The target is a DinB family protein from Flavobacteriaceae, and the sequence shown may be one domain of it. The site is a helical surface flanked by loops and a short stretch of strand, mixing aromatic side chains with charged and polar ones.

Target: MKKFILTIIIFLISWNSFSQESDYLEAFLKKWDNSKEYLLDIAELMPEEYYSFKPTERQLSFSGQLEHINQNMTWINSDYIQQNKELDKTEFPTIKADIIKEISKSFDLVSENVKNLSDEKLKQKMSFFSGEMNLLQILNLIQDHVTHHRGQLIVYLNLKGIEPPPYRGW

Starting antibody Fv: VH: EVKLVESGGGLVKPGGSLKLSCAASGFTFRLYMMSWIRQTPEKRLEWVATIFPEYSAIYYPDSVKGRFTISKDNARNTLYLQMSSLRSGDTALYYCTRRAFPGFEIDVWGQGTTVTVSS VL: DVLMTQTPLSLPVSLGDQASISCRSSQSLPDPNAYENMEWYLQKPGQSPKLLIYKASNRASGVPDRFSGSGSGTDFTLKISRVEAEDLGVYYCFQRLNSPLTFGSGTKLEIK

Structure prediction before any mutation:
């Protein structure tokens, strides 16, 4: 009787811990998928002749913003999520259709690797250029980085007289 | 073709100042971390300064901190190194360099510009 | 500061020989998050340095497969399986784990 009760208690404790980590990753992945589709909608709506558009001389072009978003997620995925020894050095494309394909691929690769993260990995402390961080903090950063630059791209669309897609940042 | 061209080197007396320039072309300059590396007369390579994209971080070794300032002009695709309070130990060939992304290895070097600090 | 000690300082070889250059750091570099901590550069006579190896063992674009890098912790090695005339120059190791970023003193590869 006491032995079975102890076994049940240990099992329930383990189950609750697993459920908490699953909830975080589920929330991240849901928002990440929406962020992907939102950015792809923005990229599709901008005519290719405007991909070189810069709001001011010191700001990135529309395609430069897309490149920057892609480079950041590719870097974080390779170096912090996968911790790859070898890096993909493929240059970012210059043609609209190829840019959209590359961004979609990069988002999907992040999703693939994030869903496989363990609780131990999420709490792993790492050396980052801004100081020591764990992987949870780095995942928050890549969501924030996409949101930050996507918000700027909405202004690019409006400056060219193009109606932005509906909000889908959840 | 990725290209980095330094200029602004010269002969300077101790305590003097110089500003080095590096003209960049063939890549999206604003997106890249850049560094200054110097090579002493003894052929040692020394890191001097690093600037991250968007001025998000700037780093110097203690030997130049407070005397040197790295900066980027994204409108002109130009990296700068402002040097003050120069010492004889600052005599070197100064390289402008690009840091790869991803990876941050030094993947492009300019030809260098010579700074000589002498009485 | 992390001191990077290269040996030998001068390496005379005959063309076609294998060459091996050692780099030892004064502190361990095997941080699981520090995959960018060791690189090798070649400076040919009259030229700027060029990247050969990044992340201790990855060849940069255009670097021949006769170049290989290895090592972890404090001990790192660059090997050239068959030395060619174009390989002559000064080899530098480089670490980026700890500020300040530091180079080795250099190894001059030259013909006997």
């Amino acid at each position: 009787m006491k032995k079975f009760i102890l076994t049940i208690i240990i099992f329930l404790i383990s189950w609750n811990s697993f459920s908490q980590e699953s909830d975080y990753l589920e929330a991240f992945l849901k928002k990440w998928d929406n962020s992907k589709e939102y950015l792809l909608d923005i990229a599709e709506l901008m005519p290719e002749e405007y991909y070189s558009f810069k709001p001011t001389e010191r700001q990135l072009s529309f395609s430069g913003q897309l490149e920057h978003i892609n480079q950041n997620m590719t870097w974080i995925n390779s170096d912090y999520i996968q911790q790859n020894k070898e890096l993909d050095k493929t240059e970012f494309p210059t043609i609209k259709a190829d840019i959209i394909k590359e961004i979609s691929k990069s988002f999907d690769l992040v999703s693939e690797n994030v869903k496989n993260l363990s609780d131990e990995k999420l709490k792993q402390k790492m050396s980052f250029f801004s100081g020591e961080m764990n992987l949870l903090q780095i995942l928050n950063l890549i969501q924030d980085h996409v949101t930050h630059h996507r918000g700027q791209l909405i202004v690019y669309l409006n400056l060219k007289g193009i109606e932005p897609p509906p909000y889908r940042g959840w | 073709e990725v290209k980095l061209v330094e200029s602004g080197g010269g002969l300077v007396k101790p305590g003097g100042s110089l500003k080095l320039s590096c003209a960049a072309s063939g890549f999206t300059f604003r997106l890249y971390m850049m560094s200054w590396i110097r090579q002493t007369p003894e052929k040692r390579l020394e890191w001097v300064a690093t600037i991250f994209p968007e001025y998000s971080a700037i780093y110097y070794p203690d030997s130049v901190k407070g005397r040197f300032t790295i900066s980027k002009d994204n409108a002109r695709n130009t990296l700068y190194l402002q040097m003050s309070s120069l010492r004889s130990g600052d005599t070197a060939l100064y390289y402008c360099t690009r840091r790869a992304f991803p990876g941050f290895e030094i993947d492009v070097w300019g030809q260098g510009t010579t700074v000589t600090v002498s009485s | 500061d992390v001191l990077m000690t290269q040996t030998p300082l001068s390496l005379p070889v005959s063309l076609g020989d294998q060459a091996s250059i050692s780099c030892r750091s004064s502190q361990s570099l095997p941080d699981p998050n520090a995959y960018e901590n060791m690189e090798w550069y070649l400076q040919k006579p009259g030229q700027s340095p060029k990247l050969l190896i990044y992340k201790a063992s990855n060849r940069a674009s255009g670097v021949p497969d006769r170049f290989s890098g290895s090592g972890s912790g404090t001990d790192f090695t660059l090997k050239i399986s068959r030395v060619e005339a174009e390989d002559l120059g000064v080899y530098y190791c480089f670490q980026r784990l700890n500020s300040p970023l530091t180079f080795g003193s250099g190894t001059k590869l030259e013909i006997k």

Numbering is sequential along each chain. Antibody residues are marked heavy or light, and unmarked residues are the target's. All structures and binding effects here, however plausible, are computed predictions and not measurements.

At the start, heavy R30 hydrogen-bonds to the R58 backbone and rests on Q59 and L60, while heavy L31 lies against L60, E67 and H68. Heavy F52 and Y59 meet F129. CDR-H3 covers W75 with heavy F101, P102 and F104, and heavy E105 forms a salt bridge with K89. Light K55 pairs with D79, which also has the like charge of light E36 nearby.

The first variant, heavy R30E + heavy L31E + heavy E105M + light N58G, ranks far worse than the starting design. It yields no reliable pose, so its contacts are unknown. Plausibly, acids in CDR-H1 sit poorly beside the hydrophobic L60 and acidic E67, and methionine cannot replace the salt bridge to K89.

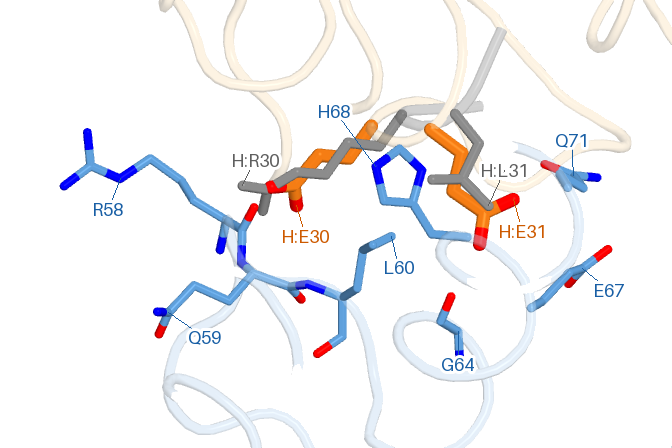
Heavy L31E and R30E near R58, L60, E67 and H68, with old side chains in gray, new ones in orange and target residues in blue. Each close-up shows one of several predicted models, with close polar atoms joined by dashes; some don't hold up in repeat predictions, and the text doesn't count them.

Heavy R30L + heavy F101P + heavy E105A + light D31E ranks about level with the start and is not kept. Leucine still rests on Q59 and L60 but cannot make arginine's hydrogen bond. Proline only grazes Q71, where phenylalanine covered Q71, N72 and W75, and alanine gives up the K89 salt bridge. Light 31 stays clear of the target. The contacts do not explain why these losses cost so little.

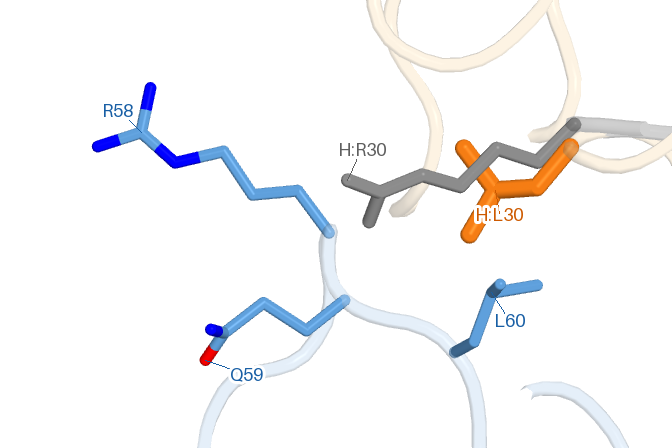
Heavy R30L beside R58, Q59 and L60.

Heavy R30G + light D31L + light P32A ranks far better and becomes the running best. Glycine barely reaches L60, and the pose shifts: framework residue heavy N74 now hydrogen-bonds to the R58 backbone, and heavy A75 meets E57. Removing the long arginine may let the framework approach this loop. The two CDR-L1 changes make little direct contact, though they could alter their loop's shape, so the credit cannot be divided.

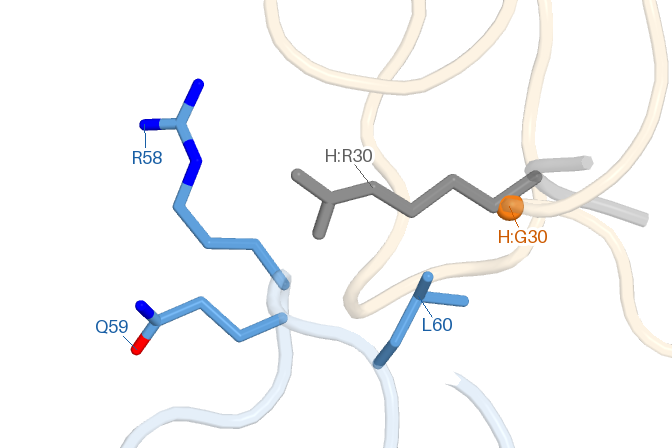
Heavy R30G beside R58, Q59 and L60.

With heavy F101P + heavy E105R, the design ranks worse than the running best. Proline keeps contact with W75 but loses Q71. Arginine puts a positive charge beside K89 where there was a salt bridge, and heavy P102 and light Y54 also let go of that lysine. A new hydrogen bond from the heavy G103 backbone to D79 apparently does not compensate.

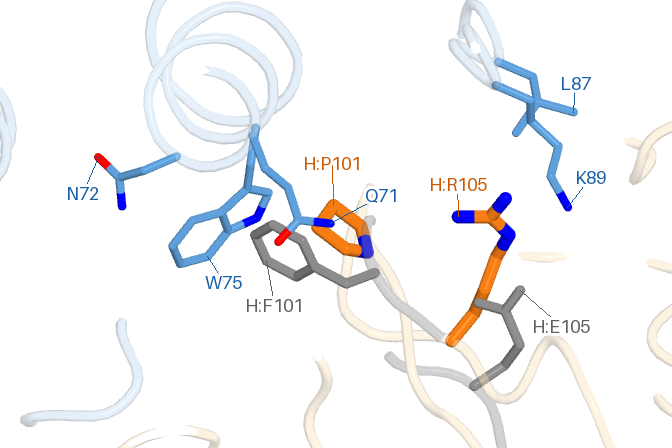
Heavy F101P and E105R with Q71, W75 and K89.

Heavy P53H + heavy Y59L + light A34Y + light K55D ranks far worse. In a shifted pose, the histidine lies against H68 and the aspartate pairs with K85. However, leucine scarcely reaches F129, light 34 loses its backbone hydrogen bond to D79, and light Y35 and E36 leave the S127 to F129 stretch. The losses seem to outweigh the new salt bridge.

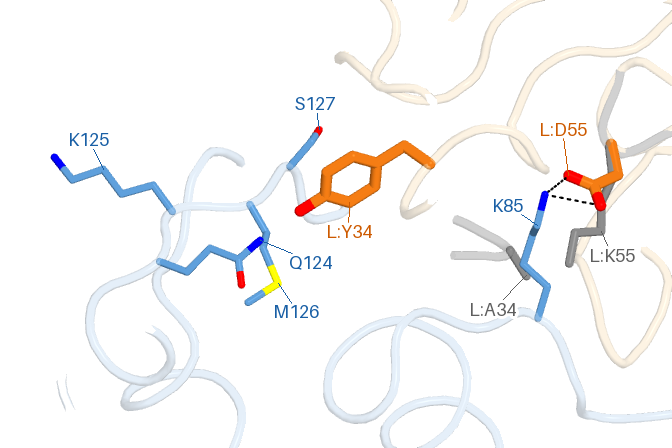
Light A34Y and K55D near K85 and Q124, with the old binder laid onto the new pose.

The variant heavy G30L + heavy Y59W + light N58T ranks worse. Leucine restores contact with Q59 and L60, but heavy N74 loses its bond to the R58 backbone, suggesting that bulk at heavy 30 competes with the framework's approach. Tryptophan lies on F129 as tyrosine did, and threonine drops a faint contact with E86.

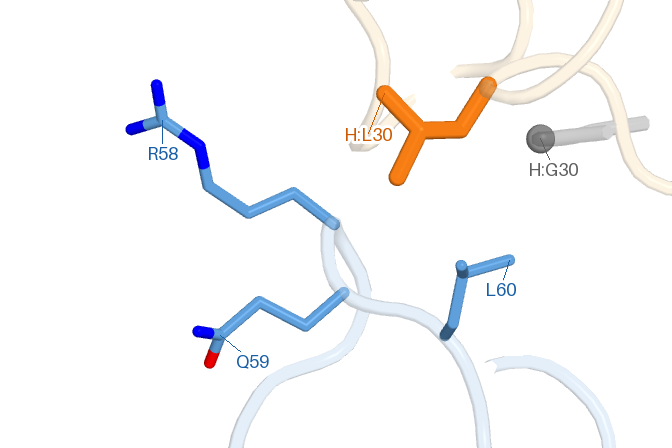
Heavy G30L beside R58, Q59 and L60.

Heavy L31F + heavy Y55N + heavy G103N + heavy F104L ranks far worse. No dependable pose emerges. The changes enlarge the leucine that fitted against L60, E67 and H68, remove an aromatic ring from W75 and replace a flexible CDR-H3 glycine. Any of these could be responsible, as could the change at heavy 55, although it had no steady contact.

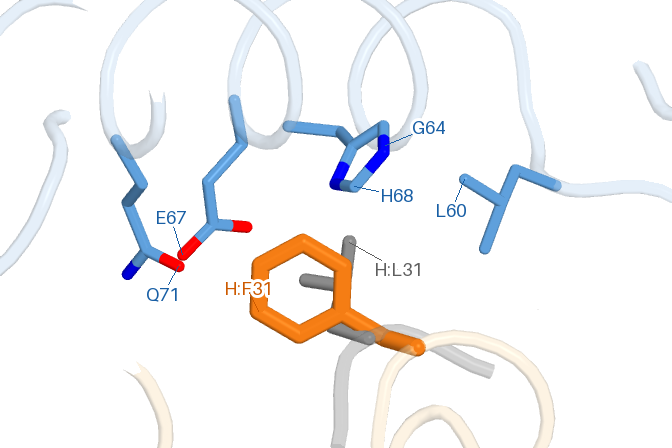
Heavy L31F near L60, E67 and H68.

Light Y35S + light A56L ranks better and is carried forward. Neither new side chain holds a steady contact, and the tyrosine's packing on F128 and F129 is gone. Instead, heavy M33 and F104 close on F129, and light K55 gains E86. The smaller serine may leave room for the heavy chain to gather around F129, though the leucine could also contribute indirectly.

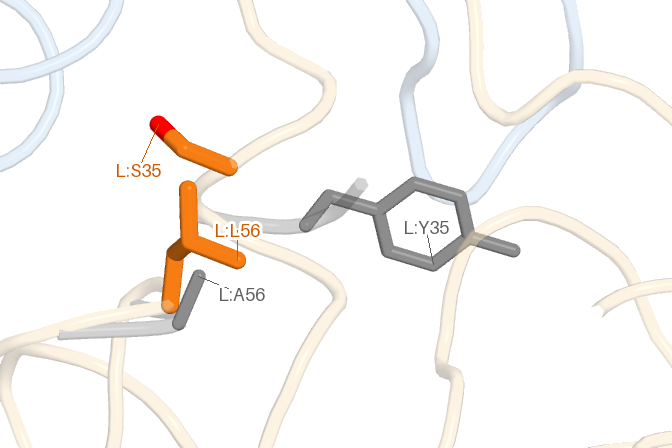
Light Y35S and A56L, with the old binder laid onto the new pose and no target residue close enough to draw.

Heavy G30I + heavy F101P + heavy E105R + light L31E ranks far worse than the updated running best. The pose moves, and as isoleucine settles on L60, heavy N74 leaves R58. Proline trades Q71 for W75, while arginine forfeits the K89 salt bridge. Light L31, which by now lies along K125, M126 and S127, loses that contact as glutamate. Several parts of the interface thus loosen together.

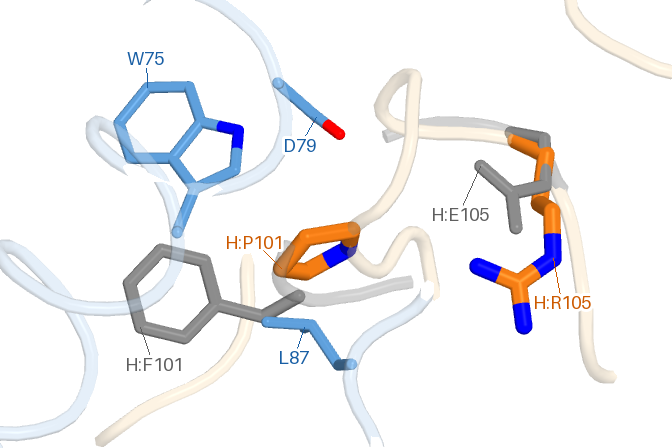
Heavy F101P and E105R near W75, D79 and L87, with the old binder laid onto the new pose.

For heavy L31Y + heavy P102I + heavy F104M, the result ranks far worse. Tyrosine exchanges E67 for H149 and hydrogen-bonds to Q65, isoleucine adds L87, and methionine keeps W75 and F129. Light K55 comes away from K85 and E86, but the contacts hardly account for so large a drop. Strain from the bigger residue at heavy 31, or lost rigidity without the proline, is possible.

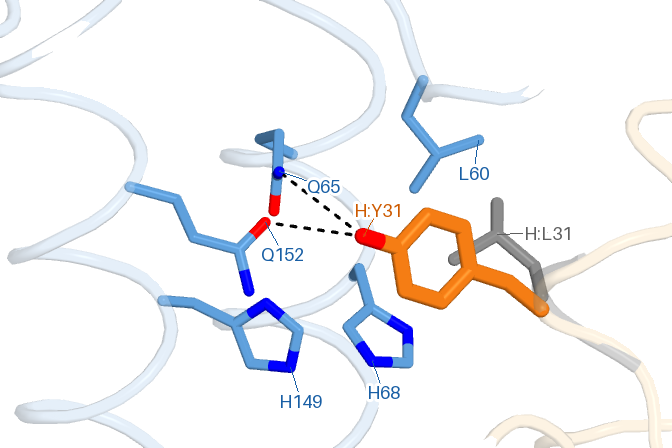
Heavy L31Y near L60, Q65, H68 and H149, with the old binder laid onto the new pose.

Heavy G103D + light E36D + light K55G + light L97R ranks worse. Light K55 had bridged to D79, hydrogen-bonded to the N84 backbone and lain along K85 to L87, and glycine does none of this. Heavy D103 also brings a negative charge close to D79, so that acid probably faces repulsion in place of a partner. Light 36 loses only a faint touch on N84, and light 97 keeps its backbone bond to S127.

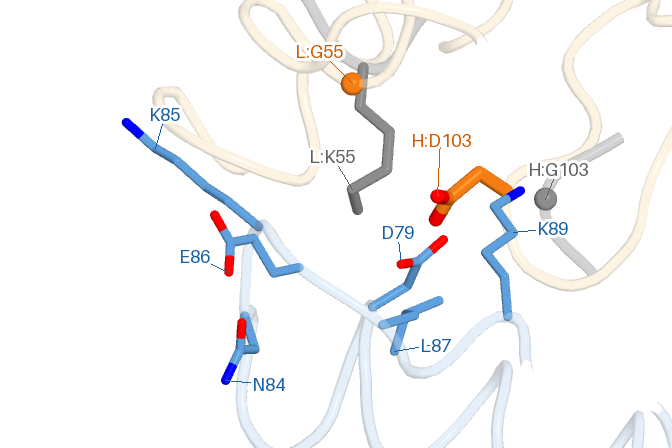
Light K55G and heavy G103D around D79, N84, K85 and L87.

The combination heavy S56G + heavy Y59W + heavy F101T + light E36N ranks better and takes over as the running best. Tryptophan covers F129 and S130, where tyrosine had come to make only slight contact. Neutral asparagine packs against D79, an approach that an acid would probably resist. Threonine holds Q71 with a much smaller side chain, and heavy 56 stays off the target. No single change can claim the gain, and heavy Y59W also appeared in a variant that ranked worse.

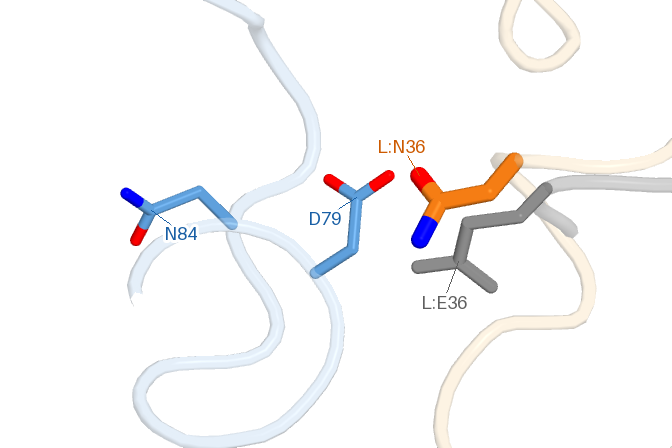
Light E36N beside D79 and N84.

Heavy W59T + heavy F104I ranks about the same, leaving the running best in place. Threonine loses F129 and S130, and isoleucine keeps W75 but not F129. Heavy E54 swaps its hydrogen bonds to H68, H145 and H149 for one to the L60 backbone, while light A32 gains a backbone bond with K125. These gains may offset the losses, and neither aromatic residue appears indispensable.

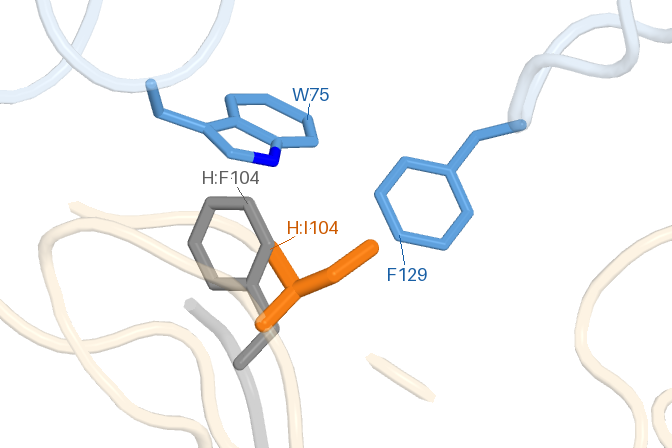
Heavy F104I with W75 and F129.

Heavy F52H + heavy F104L + light S35Y ranks far worse. Histidine still meets F129, leucine still spans W75 and F129, and the restored tyrosine finds no steady partner. Only the packing of heavy P53 on H68 disappears, which explains little. A more polar ring against F129, or crowding by the tyrosine, might be the cause.

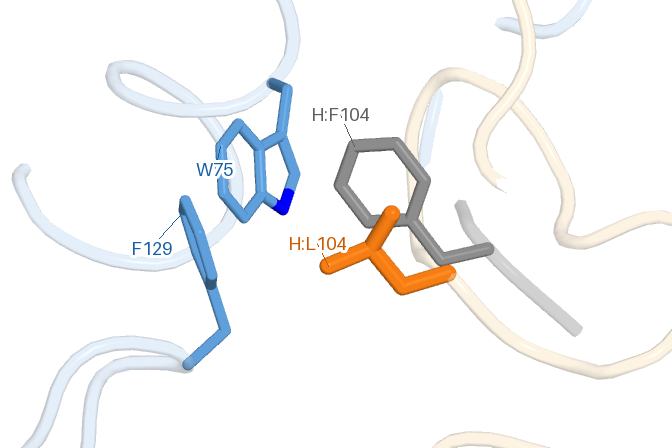
Heavy F104L with W75 and F129.

The variant heavy G30Y + heavy L31F + heavy A100I + light S35D ranks far worse. Both new rings reach L60, but heavy 31 trades H68 for G64, heavy P53 also leaves H68, and heavy N74 loses its bond to R58. Heavy 100 still only brushes K89, and heavy P102 loses its hydrogen bond there. Light D35 gains a salt bridge with K85, which seems too little to offset a crowded CDR-H1.

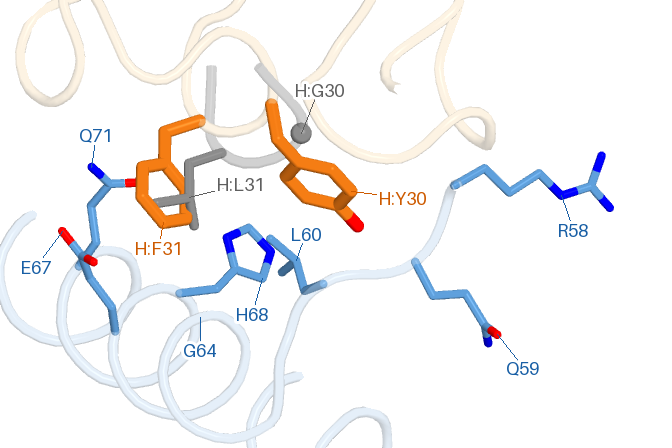
Heavy L31F and G30Y near R58, L60, G64, E67 and H68.

The best design overall carries heavy R30G + S56G + Y59W + F101T and light D31L + P32A + Y35S + E36N + A56L. It ranks far better than the start, and its interface is predicted with confidence.

Final Fv: VH: EVKLVESGGGLVKPGGSLKLSCAASGFTFGLYMMSWIRQTPEKRLEWVATIFPEYGAIWYPDSVKGRFTISKDNARNTLYLQMSSLRSGDTALYYCTRRATPGFEIDVWGQGTTVTVSS VL: DVLMTQTPLSLPVSLGDQASISCRSSQSLPLANASNNMEWYLQKPGQSPKLLIYKLSNRASGVPDRFSGSGSGTDFTLKISRVEAEDLGVYYCFQRLNSPLTFGSGTKLEIK

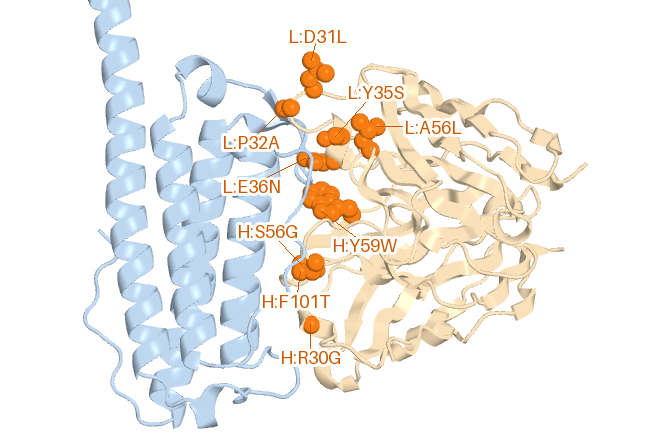
The whole final complex, with the target in pale blue, the binder in pale orange and side chains that differ from the start as orange spheres.

Since every variant combines changes, the preferences at single positions remain inferences. The predictions favor glycine at heavy 30, leaving heavy N74 and A75 room to reach E57 and R58, and leucine at heavy 31 against L60, E67 and H68. Every variant with an aromatic or acidic residue at heavy 31 ranks far worse.

W75 and F129 take hydrophobic cover, supplied by heavy M33, F52, W59 and F104, with serine favored at light 35. There is some latitude at heavy 59 and 104, and threonine suffices at heavy 101 against Q71. Heavy E54 serves the cluster of H68, H145 and H149, though a variant without those bonds ranks level.

On the charged side, the predictions favor light K55 and a neutral light N36 facing D79, with heavy E105 and the heavy P102 backbone holding K89. They argue against an acid at heavy 103, arginine at heavy 105 and extra bulk in CDR-H1, even when the larger side chain adds a contact of its own.